# Antibody variants against ribosomal protein uL22

The target was large ribosomal subunit protein uL22 from Myxococcota: MQARALVRGISMSPRKMRVVANLVRNKSVEHAVGLLDLMPKKAAGIISKAIKSAAANAEERSGGDASIDQLRIHTIAVDGGSIAKRWMPRSMGRANRINHRTSHLTVVVTDDE

The starting antibody Fv, numbered sequentially along each chain, was: VH: QVKLQQSGAEFVKAGASVKLSCKTSGYTFTLYLIHWVKQSPGQGLEWIGEIDAEDGETNYNQKFKGKATLTVDKSSSTAYMHLNSLTSEDSAVYYCTSIFGPYFSWGQGTTVTVSS VL: DIELTQSPLSLPVSLGDQASISCTSSQSFQSRFSKPIVHWYLQKPGQSPKLLIYTNSYRASGVPDRFSGSGSGTDFTLKISRVEAADLGIYFCSQYYKSTTTFGGGTKLEIK

All structures and binding effects described here were predicted by computation, not measured in a laboratory.

## VH Thr28 to Ile and Tyr32 to Leu; VL Ile37 to Arg and Asn56 to Thr

Predicted binding was stronger than for the starting antibody, and this variant became the best design so far. In CDR-L1, VL Ile37 had rested against target Gly34, whereas the longer arginine reached target Asp37 and Leu38, bringing a positive charge toward an acidic residue. VH Ile28 and Leu32 in CDR-H1 only grazed the target, and VL Thr56 in CDR-L2 made no lasting contact. The arginine was a plausible contributor, but the four mutations were not separated.

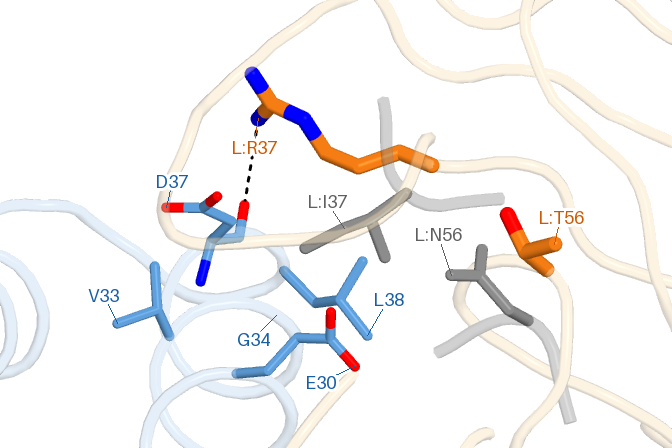
VL Ile37 to Arg and Asn56 to Thr are shown with target Gly34, Asp37 and Leu38, with old side chains gray, new ones orange and target residues blue. Dashes in these pictures mark polar contacts in a single prediction; the text follows the consensus of the predictions, so the two can differ.

## VH Leu31 to Phe, Asp52 to Arg and Phe100 to Gly; VL Phe33 to Ser

The predicted effect was strongly negative. VH Phe100 in CDR-H3 had covered target Val19, Leu23 and Met39, which glycine, having no side chain, could not do. In CDR-L1, VL Ser33 lost the ring's contacts with target Lys52 and Ile68. Although VH Phe31 and Arg52 still touched the target, the pose shifted, and salt bridges to target Lys16 and Glu59 broke. Removing two aromatic rings probably cost too much hydrophobic packing.

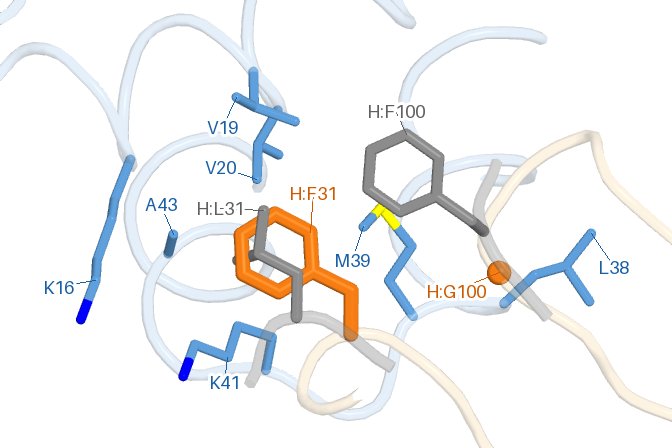
VH Leu31 to Phe and Phe100 to Gly are shown with target Val19, Val20 and Met39.

## VH Leu31 to Ile; VL Lys35 to Arg

Predicted binding weakened. VH Leu31 in CDR-H1 had lain against target Lys16, Val19 and Val20, but isoleucine only brushed target Val19 and Pro40. Isoleucine branches closer to the backbone, which may have spoiled the fit. VL Arg35 in CDR-L1 added a salt bridge to target Glu30, yet the pair still fell short.

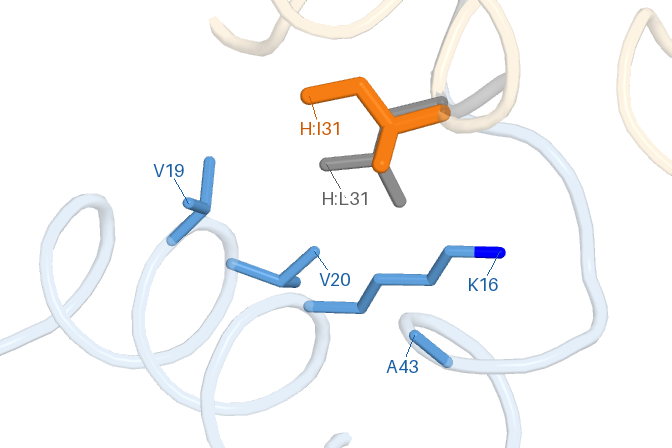
VH Leu31 to Ile is shown with target Lys16, Val19 and Val20.

## VH Leu33 to Val, Glu54 to Asp and Phe100 to Glu; VL Phe33 to Tyr

This combination had a negative predicted effect. The three conservative mutations preserved their contacts, including the CDR-H2 salt bridge from VH position 54 to target Lys16. VH Glu100, however, left the hydrophobic patch, and nearby VH Pro102 and Phe104 lost their target contacts. The likeliest problem was a carboxylate facing a nonpolar surface.

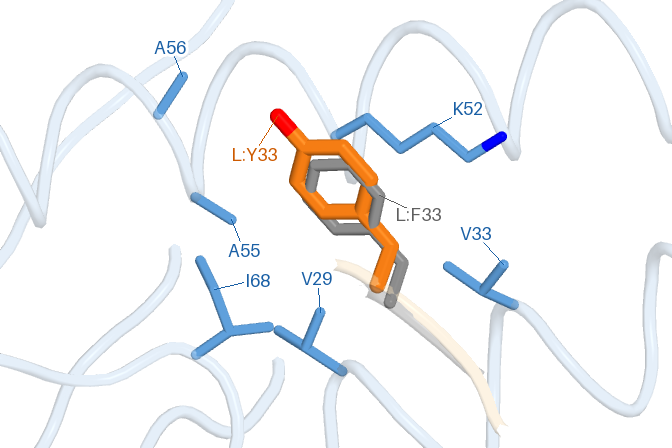
VL Phe33 to Tyr is shown with target Val33, Lys52 and Ile68.

## VH Pro102 to Ser; VL Lys35 to Asp

Predicted binding was much weaker, and the complex could not be modelled reliably. VH Pro102 in CDR-H3 had contacted target Leu35, and VL Lys35 had lain beside target Glu30. Serine may have loosened the loop, while aspartate may have repelled the glutamate.

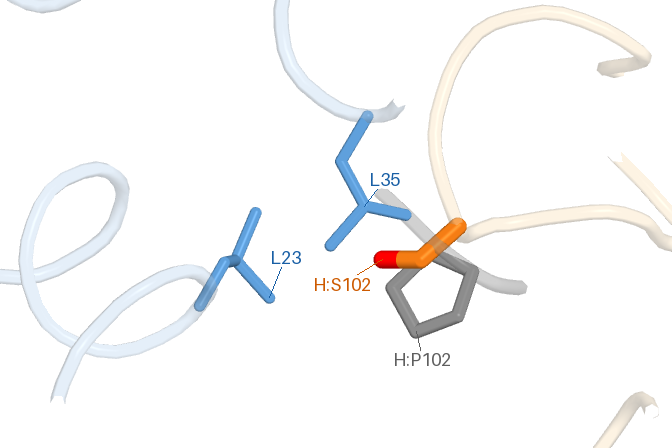
VH Pro102 to Ser is laid onto the earlier design's pose, with target Leu23 and Leu35.

## VH Thr30 to Tyr and Phe100 to Tyr; VL Ser34 to Thr and Tyr58 to Leu

Here the predicted effect was strongly negative, and no dependable pose emerged. Previously, VH Thr30 had hydrogen-bonded to target Lys16, while VL Ser34 and Tyr58 had touched target Val33 and His31, respectively. A hydroxyl at VH position 100 might have suited its oily surroundings poorly, but any of the four mutations could have been responsible.

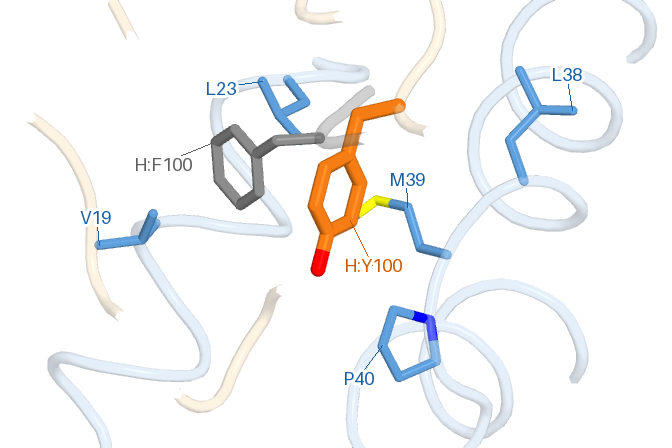
VH Phe100 to Tyr is laid onto the earlier design's pose, with target Val19, Leu23 and Met39.

## VH Asp52 to Val; VL Ser31 to Asp

Predicted binding strengthened, so both mutations were carried forward in a new best design so far. VH position 52 in CDR-H2 sat against target Pro40 before and after, and valine plausibly suited that nonpolar ring better than a charged aspartate. VL position 31 in CDR-L1 had no persistent contact with either side chain, leaving its role unclear. In CDR-L3, VL Tyr96 gained contact with target Leu38.

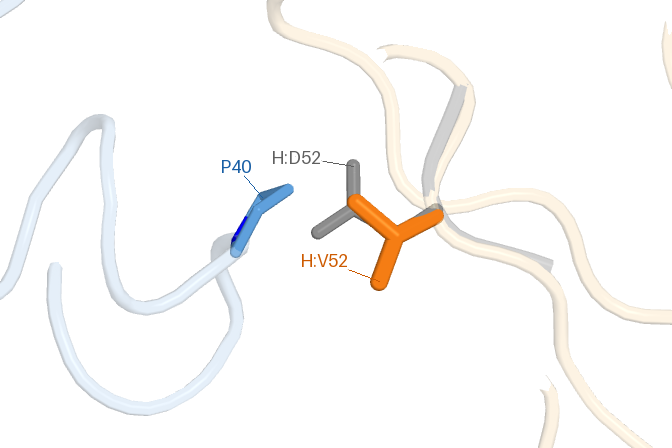
VH Asp52 to Val is shown with target Pro40.

## VH Gly101 to His; VL Ile37-derived Arg37 to Tyr

The variant's predicted binding was far weaker. VL Arg37 had by now formed a salt bridge with target Asp37, which tyrosine replaced with a hydrogen bond and contacts to target Gly34 and Leu38. VH Gly101 had lain close to target Leu23, Leu35, Leu38 and Met39, and histidine may have crowded that space. Consistent with this, neighboring VH Phe100 and Phe104 lost contact with target Val19 and Leu38, respectively.

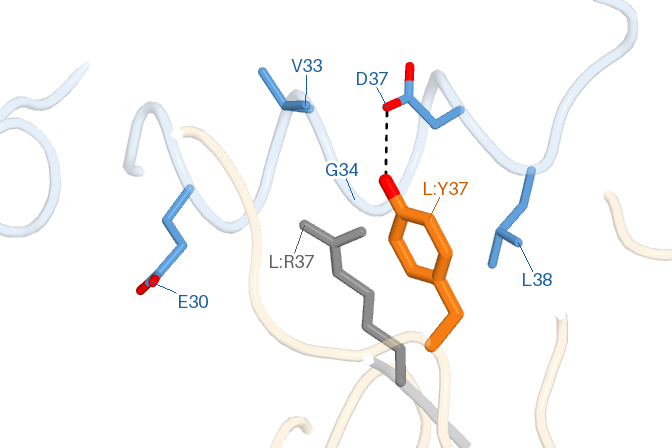
VL Arg37 to Tyr is shown with target Gly34, Asp37 and Leu38.

## VH Pro102 to Glu; VL Tyr96 to Leu

The pair had a negative predicted effect. VL Leu96 preserved the contact with target Leu38, but VH Glu102 only skimmed target Lys27 and Leu35, without forming a salt bridge. VH Leu31 and Val52 also lost contacts. A charged side chain was probably a poor substitute for proline against leucine.

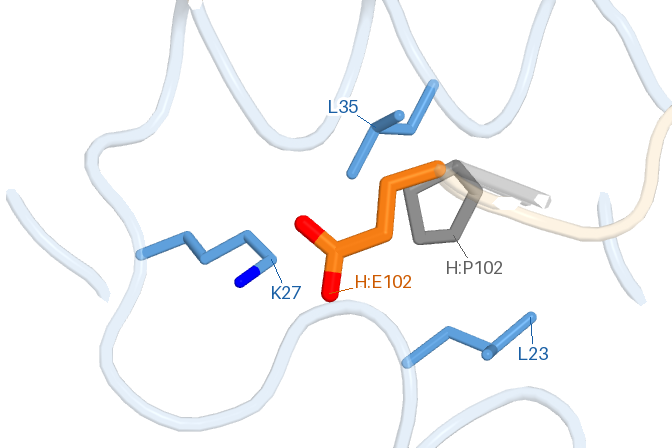
VH Pro102 to Glu is shown with target Leu23, Lys27 and Leu35.

## VH Gly101 to Phe; VL Phe33 to Asn, Thr55 to Arg and Tyr96 to Phe

Predicted binding became much weaker, with no trustworthy model of the complex. VH Gly101 and VL Thr55, in CDR-L2, had both sat close to target Leu38, so larger residues may not have fitted. VL Asn33 also removed the ring that had met target Lys52 and Ile68.

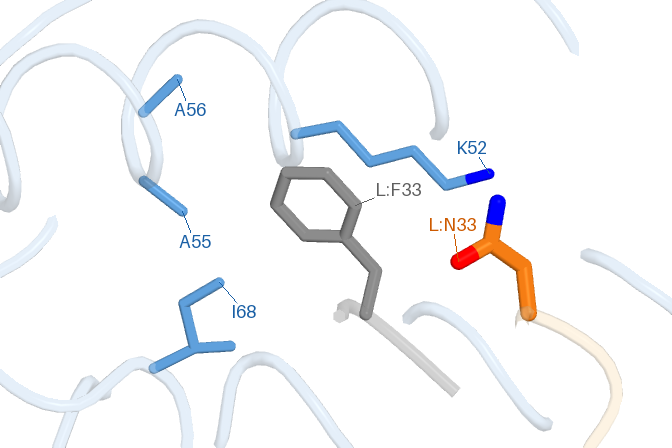
VL Phe33 to Asn is laid onto the earlier design's pose, with target Lys52, Ala55 and Ile68.

## VL Phe33 to Lys and Tyr96 to Trp

The predicted effect was sharply negative, and the pose was uncertain. Lysine put a positive charge where a ring had met target Lys52 and Ile68, possibly adding repulsion to lost packing. Tryptophan may also have been too bulky beside target Leu38.

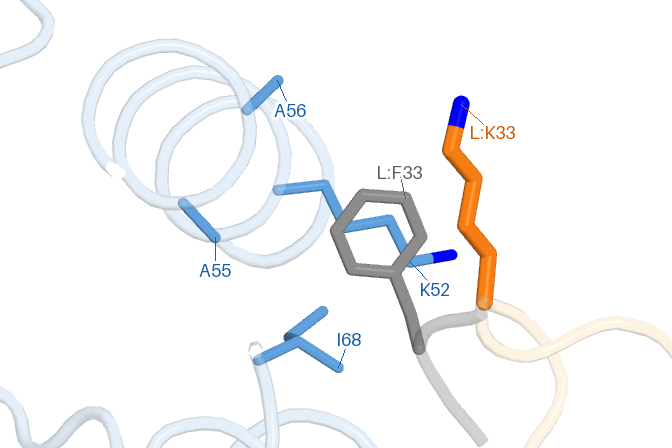
VL Phe33 to Lys is shown with target Lys52, Ala55 and Ile68.

## VH Ile28 to Thr and Leu32 to Tyr; VL Arg37 to Ile and Thr56 to Asn

Restoring these four starting residues made predicted binding far weaker. VL Ile37 returned to target Gly34, giving up the salt bridge to target Asp37, and VH Thr30 lost its hydrogen bond to target Lys16. New polar contacts with target Glu30 and Lys41 did not compensate. This supported the first variant's mutations as a group, without isolating any one.

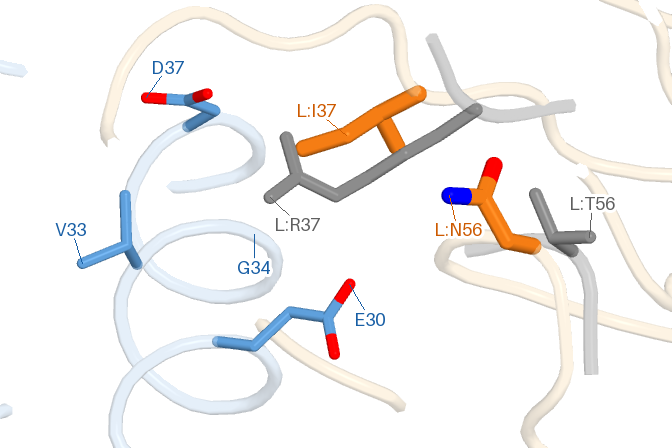
VL Arg37 to Ile and Thr56 to Asn are shown with target Gly34 and Asp37.

## VH Leu32 to Phe and Leu33 to Ser; VL Ser34 to Asp and Tyr96 to Gln

Together these had a large negative predicted effect. VL Asp34 in CDR-L1 still touched target Val33, but brought a like charge near target Asp37. Polar VH Ser33 and VL Gln96 kept only faint contact with target Pro40 and Leu38, respectively, while VH position 32 remained marginal. Repulsion and poorer packing probably both contributed.

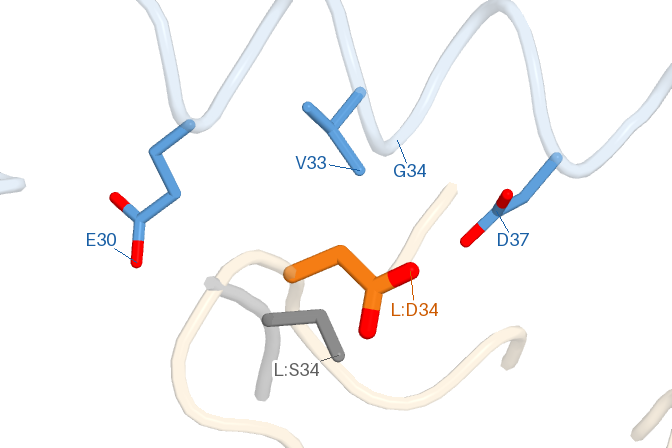
VL Ser34 to Asp is shown with target Val33 and Asp37.

## VH Val52 to Ile and Pro102 to Leu; VL Arg32 to His and His39 to Asn

Predicted binding was weaker. In CDR-L1, VL His32 stayed against target Ile68 but lost arginine's salt bridge to target Glu59, probably because histidine is shorter and mostly uncharged. VH Ile52 and VL Asn39 drew back from target Pro40 and Leu38, respectively, although VH Leu102 still reached target Leu35.

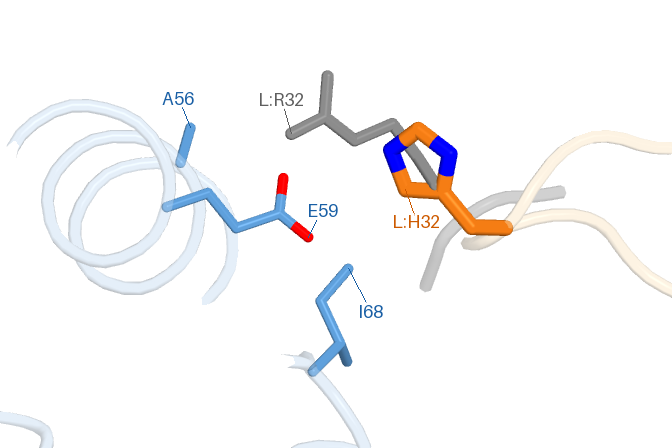
VL Arg32 to His is shown with target Ala56, Glu59 and Ile68.

## VH Val52 to Asp and Gly101 to Met; VL Tyr54 to Thr and Tyr58 to Ala

The predicted effect was strongly negative, and the antibody could not be placed with confidence. Framework VL Tyr54 and CDR-L2 VL Tyr58 had both lain against target His31, hydrogen-bonding to target His31 and Glu30, respectively. Smaller residues probably could not do both jobs. The variant also returned a charge beside target Pro40 and added bulk at VH position 101.

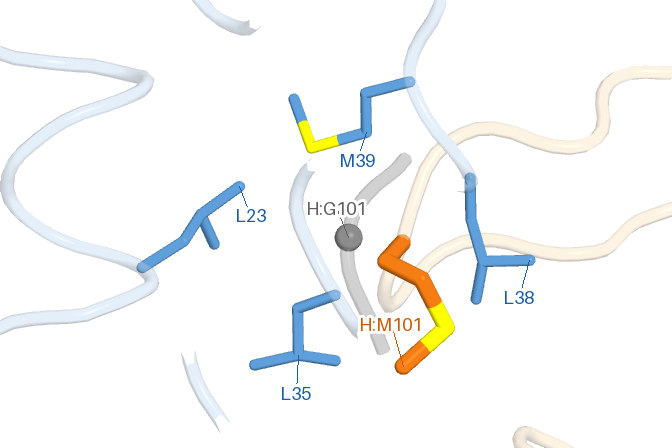
VH Gly101 to Met is shown with target Leu23, Leu35, Leu38 and Met39.

## The final design and what the predictions favor

The best design overall carried VH Ile28, Leu32 and Val52 with VL Asp31, Arg37 and Thr56. Its predicted binding was far stronger than the starting antibody's, with moderate confidence in the modelled interface.

Its sequence was: VH: QVKLQQSGAEFVKAGASVKLSCKTSGYIFTLLLIHWVKQSPGQGLEWIGEIVAEDGETNYNQKFKGKATLTVDKSSSTAYMHLNSLTSEDSAVYYCTSIFGPYFSWGQGTTVTVSS VL: DIELTQSPLSLPVSLGDQASISCTSSQSFQDRFSKPRVHWYLQKPGQSPKLLIYTTSYRASGVPDRFSGSGSGTDFTLKISRVEAADLGIYFCSQYYKSTTTFGGGTKLEIK

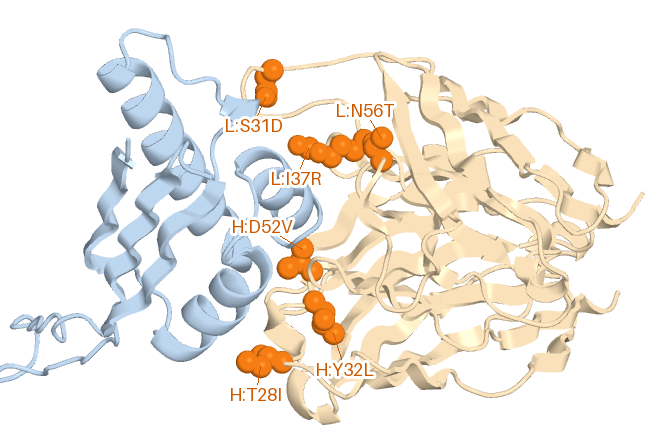
The final complex is shown with the target pale blue, the antibody pale orange and side chains that differ from the start as orange spheres.

Because mutations always came in groups, preferences at single positions remained inferences. The predictions favored a hydrophobic center, with VH Leu31 and Phe100 covering target Val19, Val20, Leu23 and Met39, and VH Leu33 and Val52 against target Pro40. VH Pro102 met target Leu35, while VH Ile99 and Phe104 and VL His39 and Tyr96 surrounded target Leu38. Aromatic rings were also favored at VL position 33, beside target Lys52 and Ile68, and at VL positions 54 and 58, beside target His31.

Around this center, the predictions favored complementary charges: VH Glu54 and Asp55 for target Lys16 and Lys42, and VL Arg37 and Arg32 for target Asp37 and Glu59. They disfavored added bulk at VH Gly101, replacement of VH Pro102, small or charged residues in place of the phenylalanines, and acidic side chains at VL positions 34 and 35, near target Asp37 and Glu30.